Q: The target is a CASTOR ACT domain-containing protein from Kangiella: MDKKPHLKLLDAQFDVHRLLSMTDLEDLQGSWFLSSTDEELSLVCEAINRDLLKDTVQKSELGWRAIKVAGPLDFNLTGIIAGISQVLAEAEIPIFVVSTFDTDYVLVKERKLAEALVVLKKAGYVFV

The starting binder is an antibody Fv: VH: QVQLVQSGAEVKKPGASVKVSCKASGYTFIKSIINWVRQAPGQGLEWMGWINIPQGKTDYAQKVQGRVTMTADTSTSTAYMDLRSLRSDDTAVYYCARFSYEDTSPDGYVWGQGTTVTVSS VL: DIVMTQTPLSLSVTPGQPASISCKSSQSLLNRFGDNDLYWYLQKPGQPPQLLIYEGSYRLSGVPDRFSGSGSGTDFTLKISRVEAEDVGIYYCMQDYNDRLTFGQGTKVEIK

Backbone model:
Amino acid sequence: MDKKPHLKLLDAQFDVHRLLSMTDLEDLQGSWFLSSTDEELSLVCEAINRDLLKDTVQKSELGWRAIKVAGPLDFNLTGIIAGISQVLAEAEIPIFVVSTFDTDYVLVKERKLAEALVVLKKAGYVFV
Amino acid sequence: QVQLVQSGAEVKKPGASVKVSCKASGYTFIKSIINWVRQAPGQGLEWMGWINIPQGKTDYAQKVQGRVTMTADTSTSTAYMDLRSLRSDDTAVYYCARFSYEDTSPDGYVWGQGTTVTVSS
Amino acid sequence: DIVMTQTPLSLSVTPGQPASISCKSSQSLLNRFGDNDLYWYLQKPGQPPQLLIYEGSYRLSGVPDRFSGSGSGTDFTLKISRVEAEDVGIYYCMQDYNDRLTFGQGTKVEIK
Repeated sequence: MDKKPHLKLLDAQFDVHRLLSMTDLEDLQGSWFLSSTDEELSLVCEAINRDLLKDTVQKSELGWRAIKVAGPLDFNLTGIIAGISQVLAEAEIPIFVVSTFDTDYVLVKERKLAEALVVLKKAGYVFV
Repeated sequence: QVQLVQSGAEVKKPGASVKVSCKASGYTFIKSIINWVRQAPGQGLEWMGWINIPQGKTDYAQKVQGRVTMTADTSTSTAYMDLRSLRSDDTAVYYCARFSYEDTSPDGYVWGQGTTVTVSS
Repeated sequence: DIVMTQTPLSLSVTPGQPASISCKSSQSLLNRFGDNDLYWYLQKPGQPPQLLIYEGSYRLSGVPDRFSGSGSGTDFTLKISRVEAEDVGIYYCMQDYNDRLTFGQGTKVEIK
């Protein structure tokens, strides 16, 4: 059995938004992730921000939970996202992945969370 | 409360133009998209296009491409739909609509009251 | 454009009885996030459309729980568990998968 990182389920609910503009982002609360490309402005943020984002959103996908890759960092880290993604894909659970400088977050829809936790635990992932 | 209030009924002859207005209140108009949808008498809903106000972009349904122009005046919070070269089959009720997908209350999906445009010779 | 096909086009329902409306799309509306970009509207006589169900199955705030949406991909259903007089009107499914909205033909629901 390959060594696996610990996972942490974050308490907050998240939303994924396609934004029209960046003009109201400075007041965002909690955790958020912004991607800006020639094609889109994509914001992942805690659901507590819905009122703040009113009028700035082109389209939204509401109701996600975030599974953070946690320590210890003494495991072989090659293929961490690939391993998690494969387990969830085999269960036909859609995901949204955000990688940061220090770690990765795998987002699943709230309605799929219970199933995601079951399949990840059966695959040997430990939640801290 | 989010509201969209449209201009009054119009009667036009074939070949004329009509410009329908849609005045917004209760939200930040300059950061929004306005959709235009029409409904011919006894018929279903037909999307005409949208205007993305902050990006200055429009997209029009193929059936009206080349005859429609959608604009916005941010100083008055008013969107406009200008339909040219009118035909009798353009007779319809014209709606503006604004969708705020992060809002799961009725204020997230607001339609104007509709503007009746009648094209007759 | 994505074609939306509703059946039936008309329903006559005894008050308190269930109603069911089908909507089929010419392509899958299941987006990359695992949600369906399918919406159900009610248009009451003389009024603009009002949203009932978003993303195939979620009720808008304030919509009675006798309304439910189900289905996925290309096949969707709106159910009214017990039709009331205030439910009379024309029901439309709408897709917003590709930012170019299209609607079903409508289903007229009336009380007999």

Where do they meet?

A: The VH loops cover target Leu20, Thr23, Asp24 and the stretch from Leu53 to Lys59. The VL loops face a charged area that includes target Arg18, Lys59, Glu61 and Lys109, along with the aromatic Trp64 and Phe96. Binder residues are marked VH or VL and numbered sequentially along each chain, not by an antibody scheme. All structures and outcomes here are computed predictions, not measurements.

Q: VH Asn52 grazes target Leu20 and Gln58, and VH Pro54 rests on Leu20. What happens with VH Asn52 to Leu plus Pro54 to Tyr?

A: The design ranks lower, so the start remains the parent sequence, the one on which mutations are made. Neither new side chain can be placed reliably, so contacts do not explain the result.

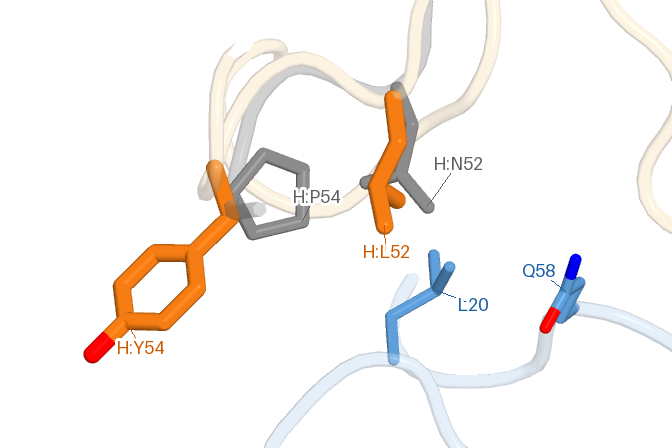
VH Asn52 to Leu and Pro54 to Tyr, with old side chains gray, new ones orange, and target Leu20 and Gln58 blue. Here and below, any dashes link polar atoms that lie close in one sampled model; the description keeps to bonds found in a majority of the models.

Q: VH Lys31 hydrogen-bonds to target Thr23 and pairs with Asp24, while VL Phe33 lies against target Val16, Glu61, Trp64 and Phe96. What about VH Lys31 to Gly with VL Phe33 to Ile?

A: The pair is predicted to destabilize the complex greatly and is dropped. The pose is uncertain, but glycine cannot form a salt bridge and isoleucine has no aromatic ring, so either loss could matter.

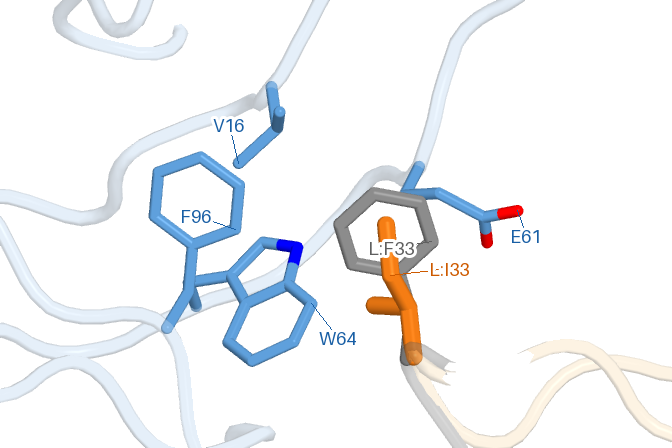
VL Phe33 to Ile, with target Val16, Glu61, Trp64 and Phe96.

Q: VL Asp96 and Asp99 form salt bridges with target Lys59, the latter also with Arg18. How does VL Asp96 to Leu with Asp99 to Lys fare?

A: It ranks far lower, and the parent sequence stands. No dependable pose emerges. Removing both acids and adding a positive charge probably suits this basic patch poorly, though the two effects cannot be separated.

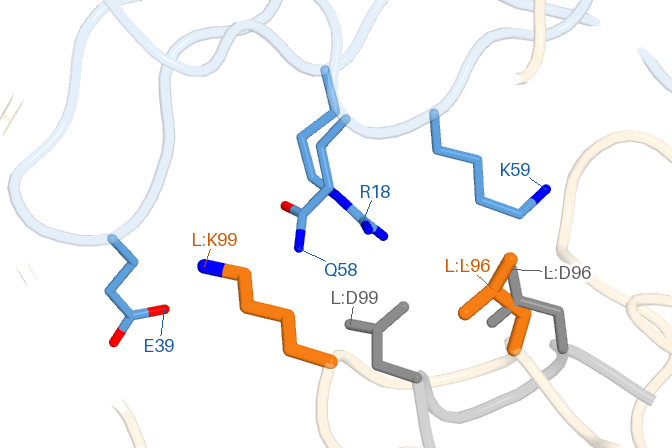
VL Asp96 to Leu and Asp99 to Lys, near target Arg18 and Lys59.

Q: VH Ile33 touches target Leu20 and Gln58. What does VH Ile33 to Ser do?

A: It is predicted to improve binding and enters the parent sequence. Serine still touches target Leu20, VH Trp50 now reaches Leu20 and Gln58, and VH Asn52 hydrogen-bonds to the Leu20 backbone, although VH Lys31 loses its bond to target Thr23. A smaller side chain may let its neighbours settle closer.

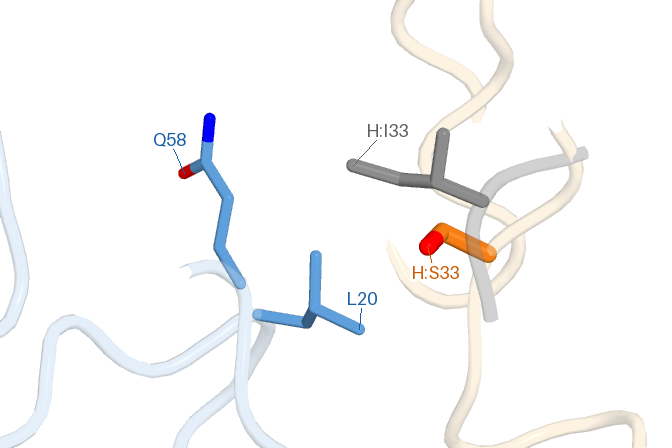
VH Ile33 to Ser, beside target Leu20 and Gln58.

Q: VL Asp35 pairs with target Lys109 but sits near the negative Glu61. How about VL Asp35 to Tyr?

A: That is predicted to be harmful, so aspartate stays. Tyrosine leans on target Glu61 and Lys109 and hydrogen-bonds to the Leu62 backbone. These contacts may not repay the combined cost of losing a salt bridge and fitting a bulky ring among charged side chains.

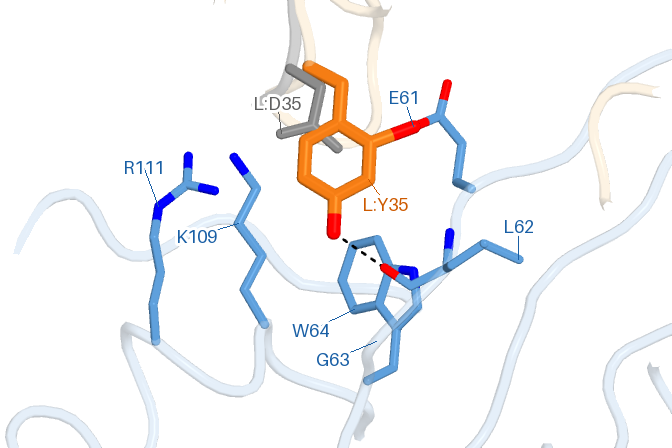
VL Asp35 to Tyr, with target Glu61, Leu62 and Lys109.

Q: VH Glu102 touches target Leu53, Lys54 and Val57 and bonds to the backbone of Lys54 and Asp55. VL Asp35 still sits by target Glu61 and Lys109. What about VH Glu102 to Pro with VL Asp35 to Ser?

A: The design ranks higher, and both mutations carry forward. Proline nestles against target His17, Arg50, Lys54 and Val57, while serine hydrogen-bonds to Glu61 and Lys109. Serine plausibly relieves repulsion without adding bulk, and proline may stiffen its loop, but neither can be credited alone.

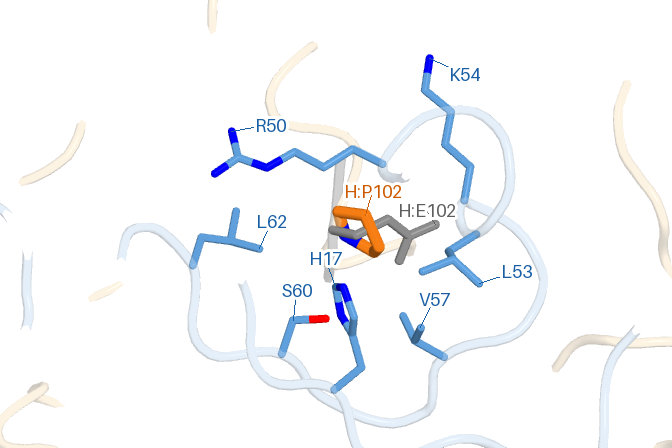
VH Glu102 to Pro, among target His17, Arg50, Lys54 and Val57.

Q: VH Pro54 now touches target Leu20 and Ser21, and VH Ser100 bonds to the backbone of target Lys54. What comes of VH Pro54 to Asn with Ser100 to Ile?

A: Together they are predicted to stabilize the complex, and both join the parent sequence. Asparagine hydrogen-bonds to target Ser21, and isoleucine lies along Asp55, Thr56 and Val57. The backbones of VH Tyr101 and target Val57 now bond, as does the VH Lys31 backbone with target Thr56. The added nonpolar surface may seat the VH loops better on this stretch.

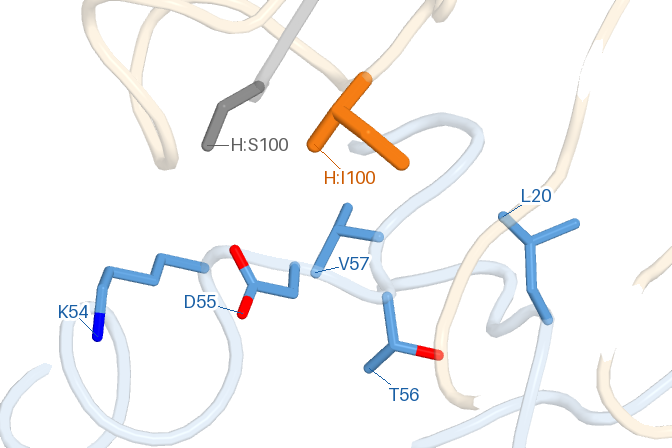
VH Ser100 to Ile, alongside target Lys54, Asp55, Thr56 and Val57.

Q: VH Thr104 touches target Val57, and VL Phe33 touches target Glu61, Trp64 and Phe96. What about VH Thr104 to Asp with VL Phe33 to Tyr?

A: This is predicted to impair binding, and neither is kept. Tyrosine retains the ring's partners, but aspartate makes no lasting target contact. Losing the Val57 contact could be responsible, as could placing a hydroxyl by the aromatic patch.

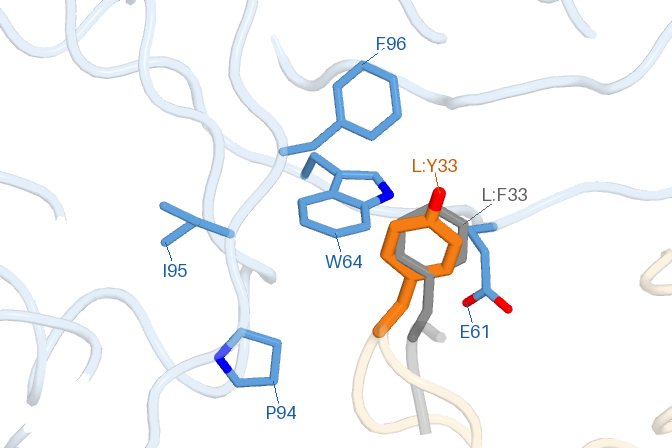
VL Phe33 to Tyr, with target Glu61, Trp64 and Phe96.

Q: VH Ile100 covers target Asp55, Thr56 and Val57. What does the reversal, VH Ile100 to Ser, do alone?

A: It ranks lower, so isoleucine stays. Serine regains its bond to the target Lys54 backbone, but the packing goes, along with the backbone bond between VH Tyr101 and target Val57. Since VH Asn54 is unchanged, this isolates a predicted benefit of isoleucine, probably from its fit along that stretch.

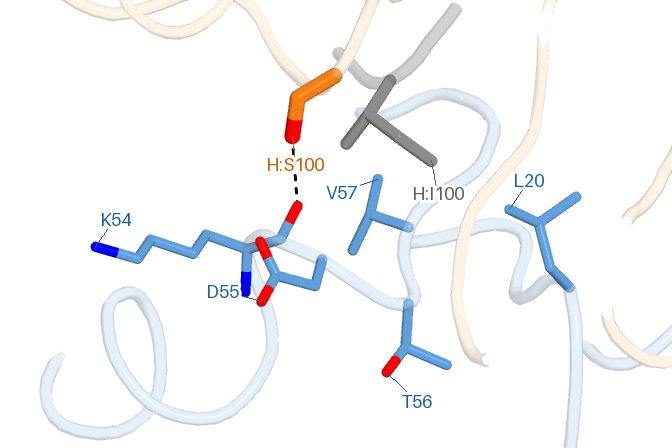
VH Ile100 to Ser, alongside target Lys54, Asp55, Thr56 and Val57.

Q: VH Ser32 bonds to the backbone of target Asp55, and VH Asp103 touches target Leu62. How does VH Ser32 to Asp with Asp103 to Lys fare?

A: The pair is predicted to be harmful and is set aside. The new aspartate only brushes target Leu20 and Asp55, and lysine finds no stable partner. Repulsion from Asp55 is a plausible cause, but the lost Leu62 contact may also count.

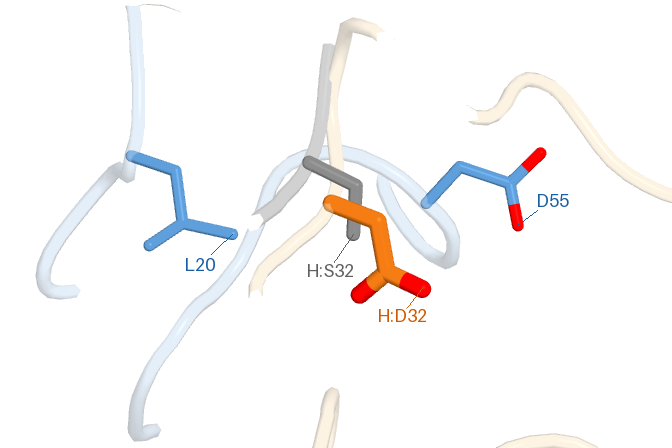
VH Ser32 to Asp, near target Leu20 and Asp55.

Q: In the current parent sequence, VH Pro102 no longer holds a consistent target contact. What about VH Pro102 to Val?

A: Valine ranks lower, so proline remains. Valine touches target Lys54 and Val57, yet hydrogen bonds to Ser21, Thr56 and the Asp55 backbone disappear elsewhere. Proline's value may lie in shaping the loop more than in touching the target.

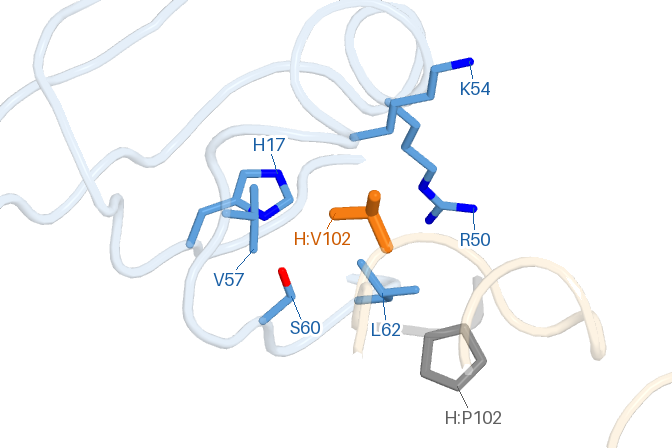
VH Pro102 to Val, with the old binder overlaid on the new pose near target Lys54 and Val57.

Q: VH Arg98 forms a salt bridge with target Asp55. What does VH Arg98 to Lys do?

A: It is predicted to destabilize the complex, and arginine is retained. Lysine keeps the charge but scarcely reaches Asp55, suggesting that the bridge needs arginine's longer reach and broad, hydrogen-bonding tip.

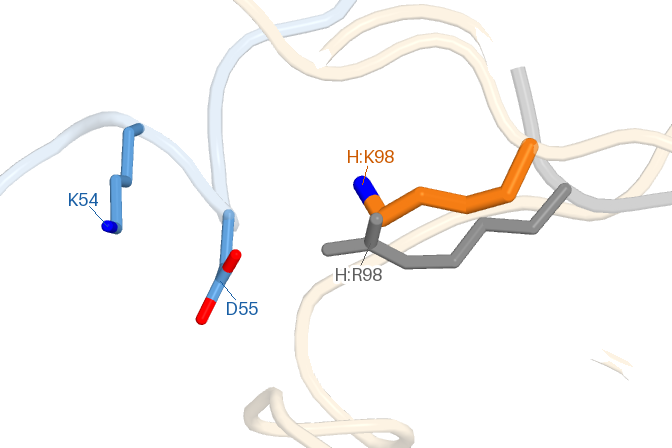
VH Arg98 to Lys, near target Lys54 and Asp55.

Q: VH Ser33 touches target Leu20, and VL Phe33 meets target Glu61, Trp64 and Phe96. What about VH Ser33 to Val with VL Phe33 to Val?

A: The design ranks far lower, leaving the parent sequence unchanged. VH Val33 only skims target Leu20 and Gln58, while VL Val33 keeps target Glu61 and Trp64 but loses Phe96. Branching in VH, the missing ring in VL, or both may be to blame.

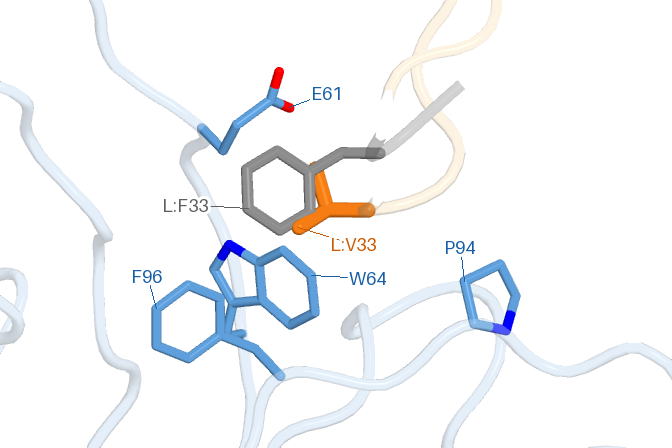
VL Phe33 to Val, with target Glu61, Trp64 and Phe96.

Q: VH Tyr101 bonds to the target Val57 backbone and touches Val57, Lys59, Ser60 and Leu62, while VH Ser33 rests on target Leu20. How about VH Ser33 to Leu with Tyr101 to Trp?

A: They are predicted to impair binding and are not kept. Leucine touches target Leu20 and Gln58. Tryptophan adds target His17 and Arg50 but loses Lys59 and the backbone bond. VH Tyr27 and Thr28 also let go of target Asp55, so added bulk at either position may shift the loops.

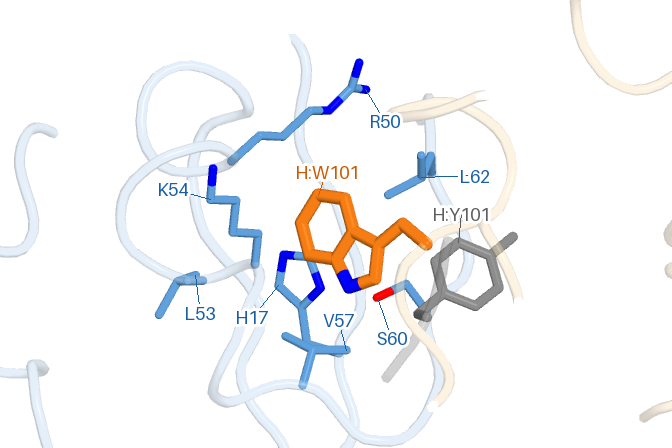
VH Tyr101 to Trp, among target His17, Arg50, Val57, Ser60 and Leu62.

Q: Which design ranks highest overall?

A: The one carrying VH Ile33 to Ser, Pro54 to Asn, Ser100 to Ile and Glu102 to Pro, plus VL Asp35 to Ser. It ranks far higher than the start, with moderate confidence in its predicted interface. Its sequence is: VH: QVQLVQSGAEVKKPGASVKVSCKASGYTFIKSSINWVRQAPGQGLEWMGWININQGKTDYAQKVQGRVTMTADTSTSTAYMDLRSLRSDDTAVYYCARFIYPDTSPDGYVWGQGTTVTVSS VL: DIVMTQTPLSLSVTPGQPASISCKSSQSLLNRFGSNDLYWYLQKPGQPPQLLIYEGSYRLSGVPDRFSGSGSGTDFTLKISRVEAEDVGIYYCMQDYNDRLTFGQGTKVEIK

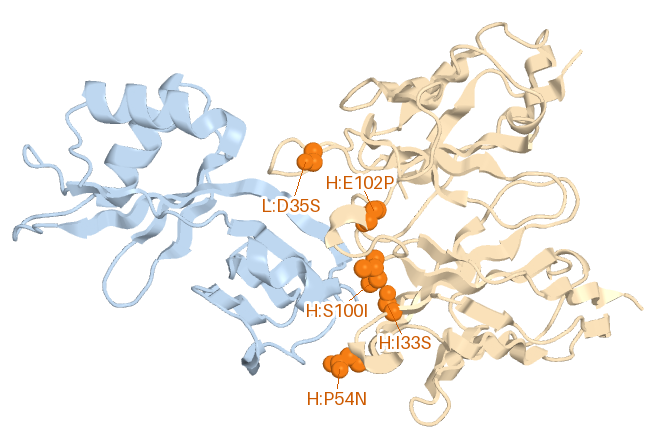
The whole final complex, with the target pale blue, the binder pale orange and side chains that differ from the start as orange spheres.

Q: What does this target want from a binder?

A: Along target Asp55 to Val57, the predictions favor arginine at VH 98 for the salt bridge, nonpolar isoleucine at VH 100, and proline nearby at VH 102. Beside target Leu20, they favor a small serine at VH 33. Single mutations support each of these.

With less certainty, because the evidence comes from paired mutations, they favor phenylalanine at VL 33 against target Trp64 and Phe96, acids at VL 96 and 99 facing the target's Arg18 and Lys59 patch, and a small, neutral, polar residue at VL 35 beside target Glu61. The same caution applies to VH Lys31 by target Asp24, VH Asn54 by target Ser21, and VH Tyr101 along target Val57.

They weigh against bulk at VH 33 or VL 35, an acid at VH 32 near target Asp55, and removing the ring at VL 33. They also discourage gaining side-chain contacts at the expense of the backbone hydrogen bonds along target Asp55 to Val57.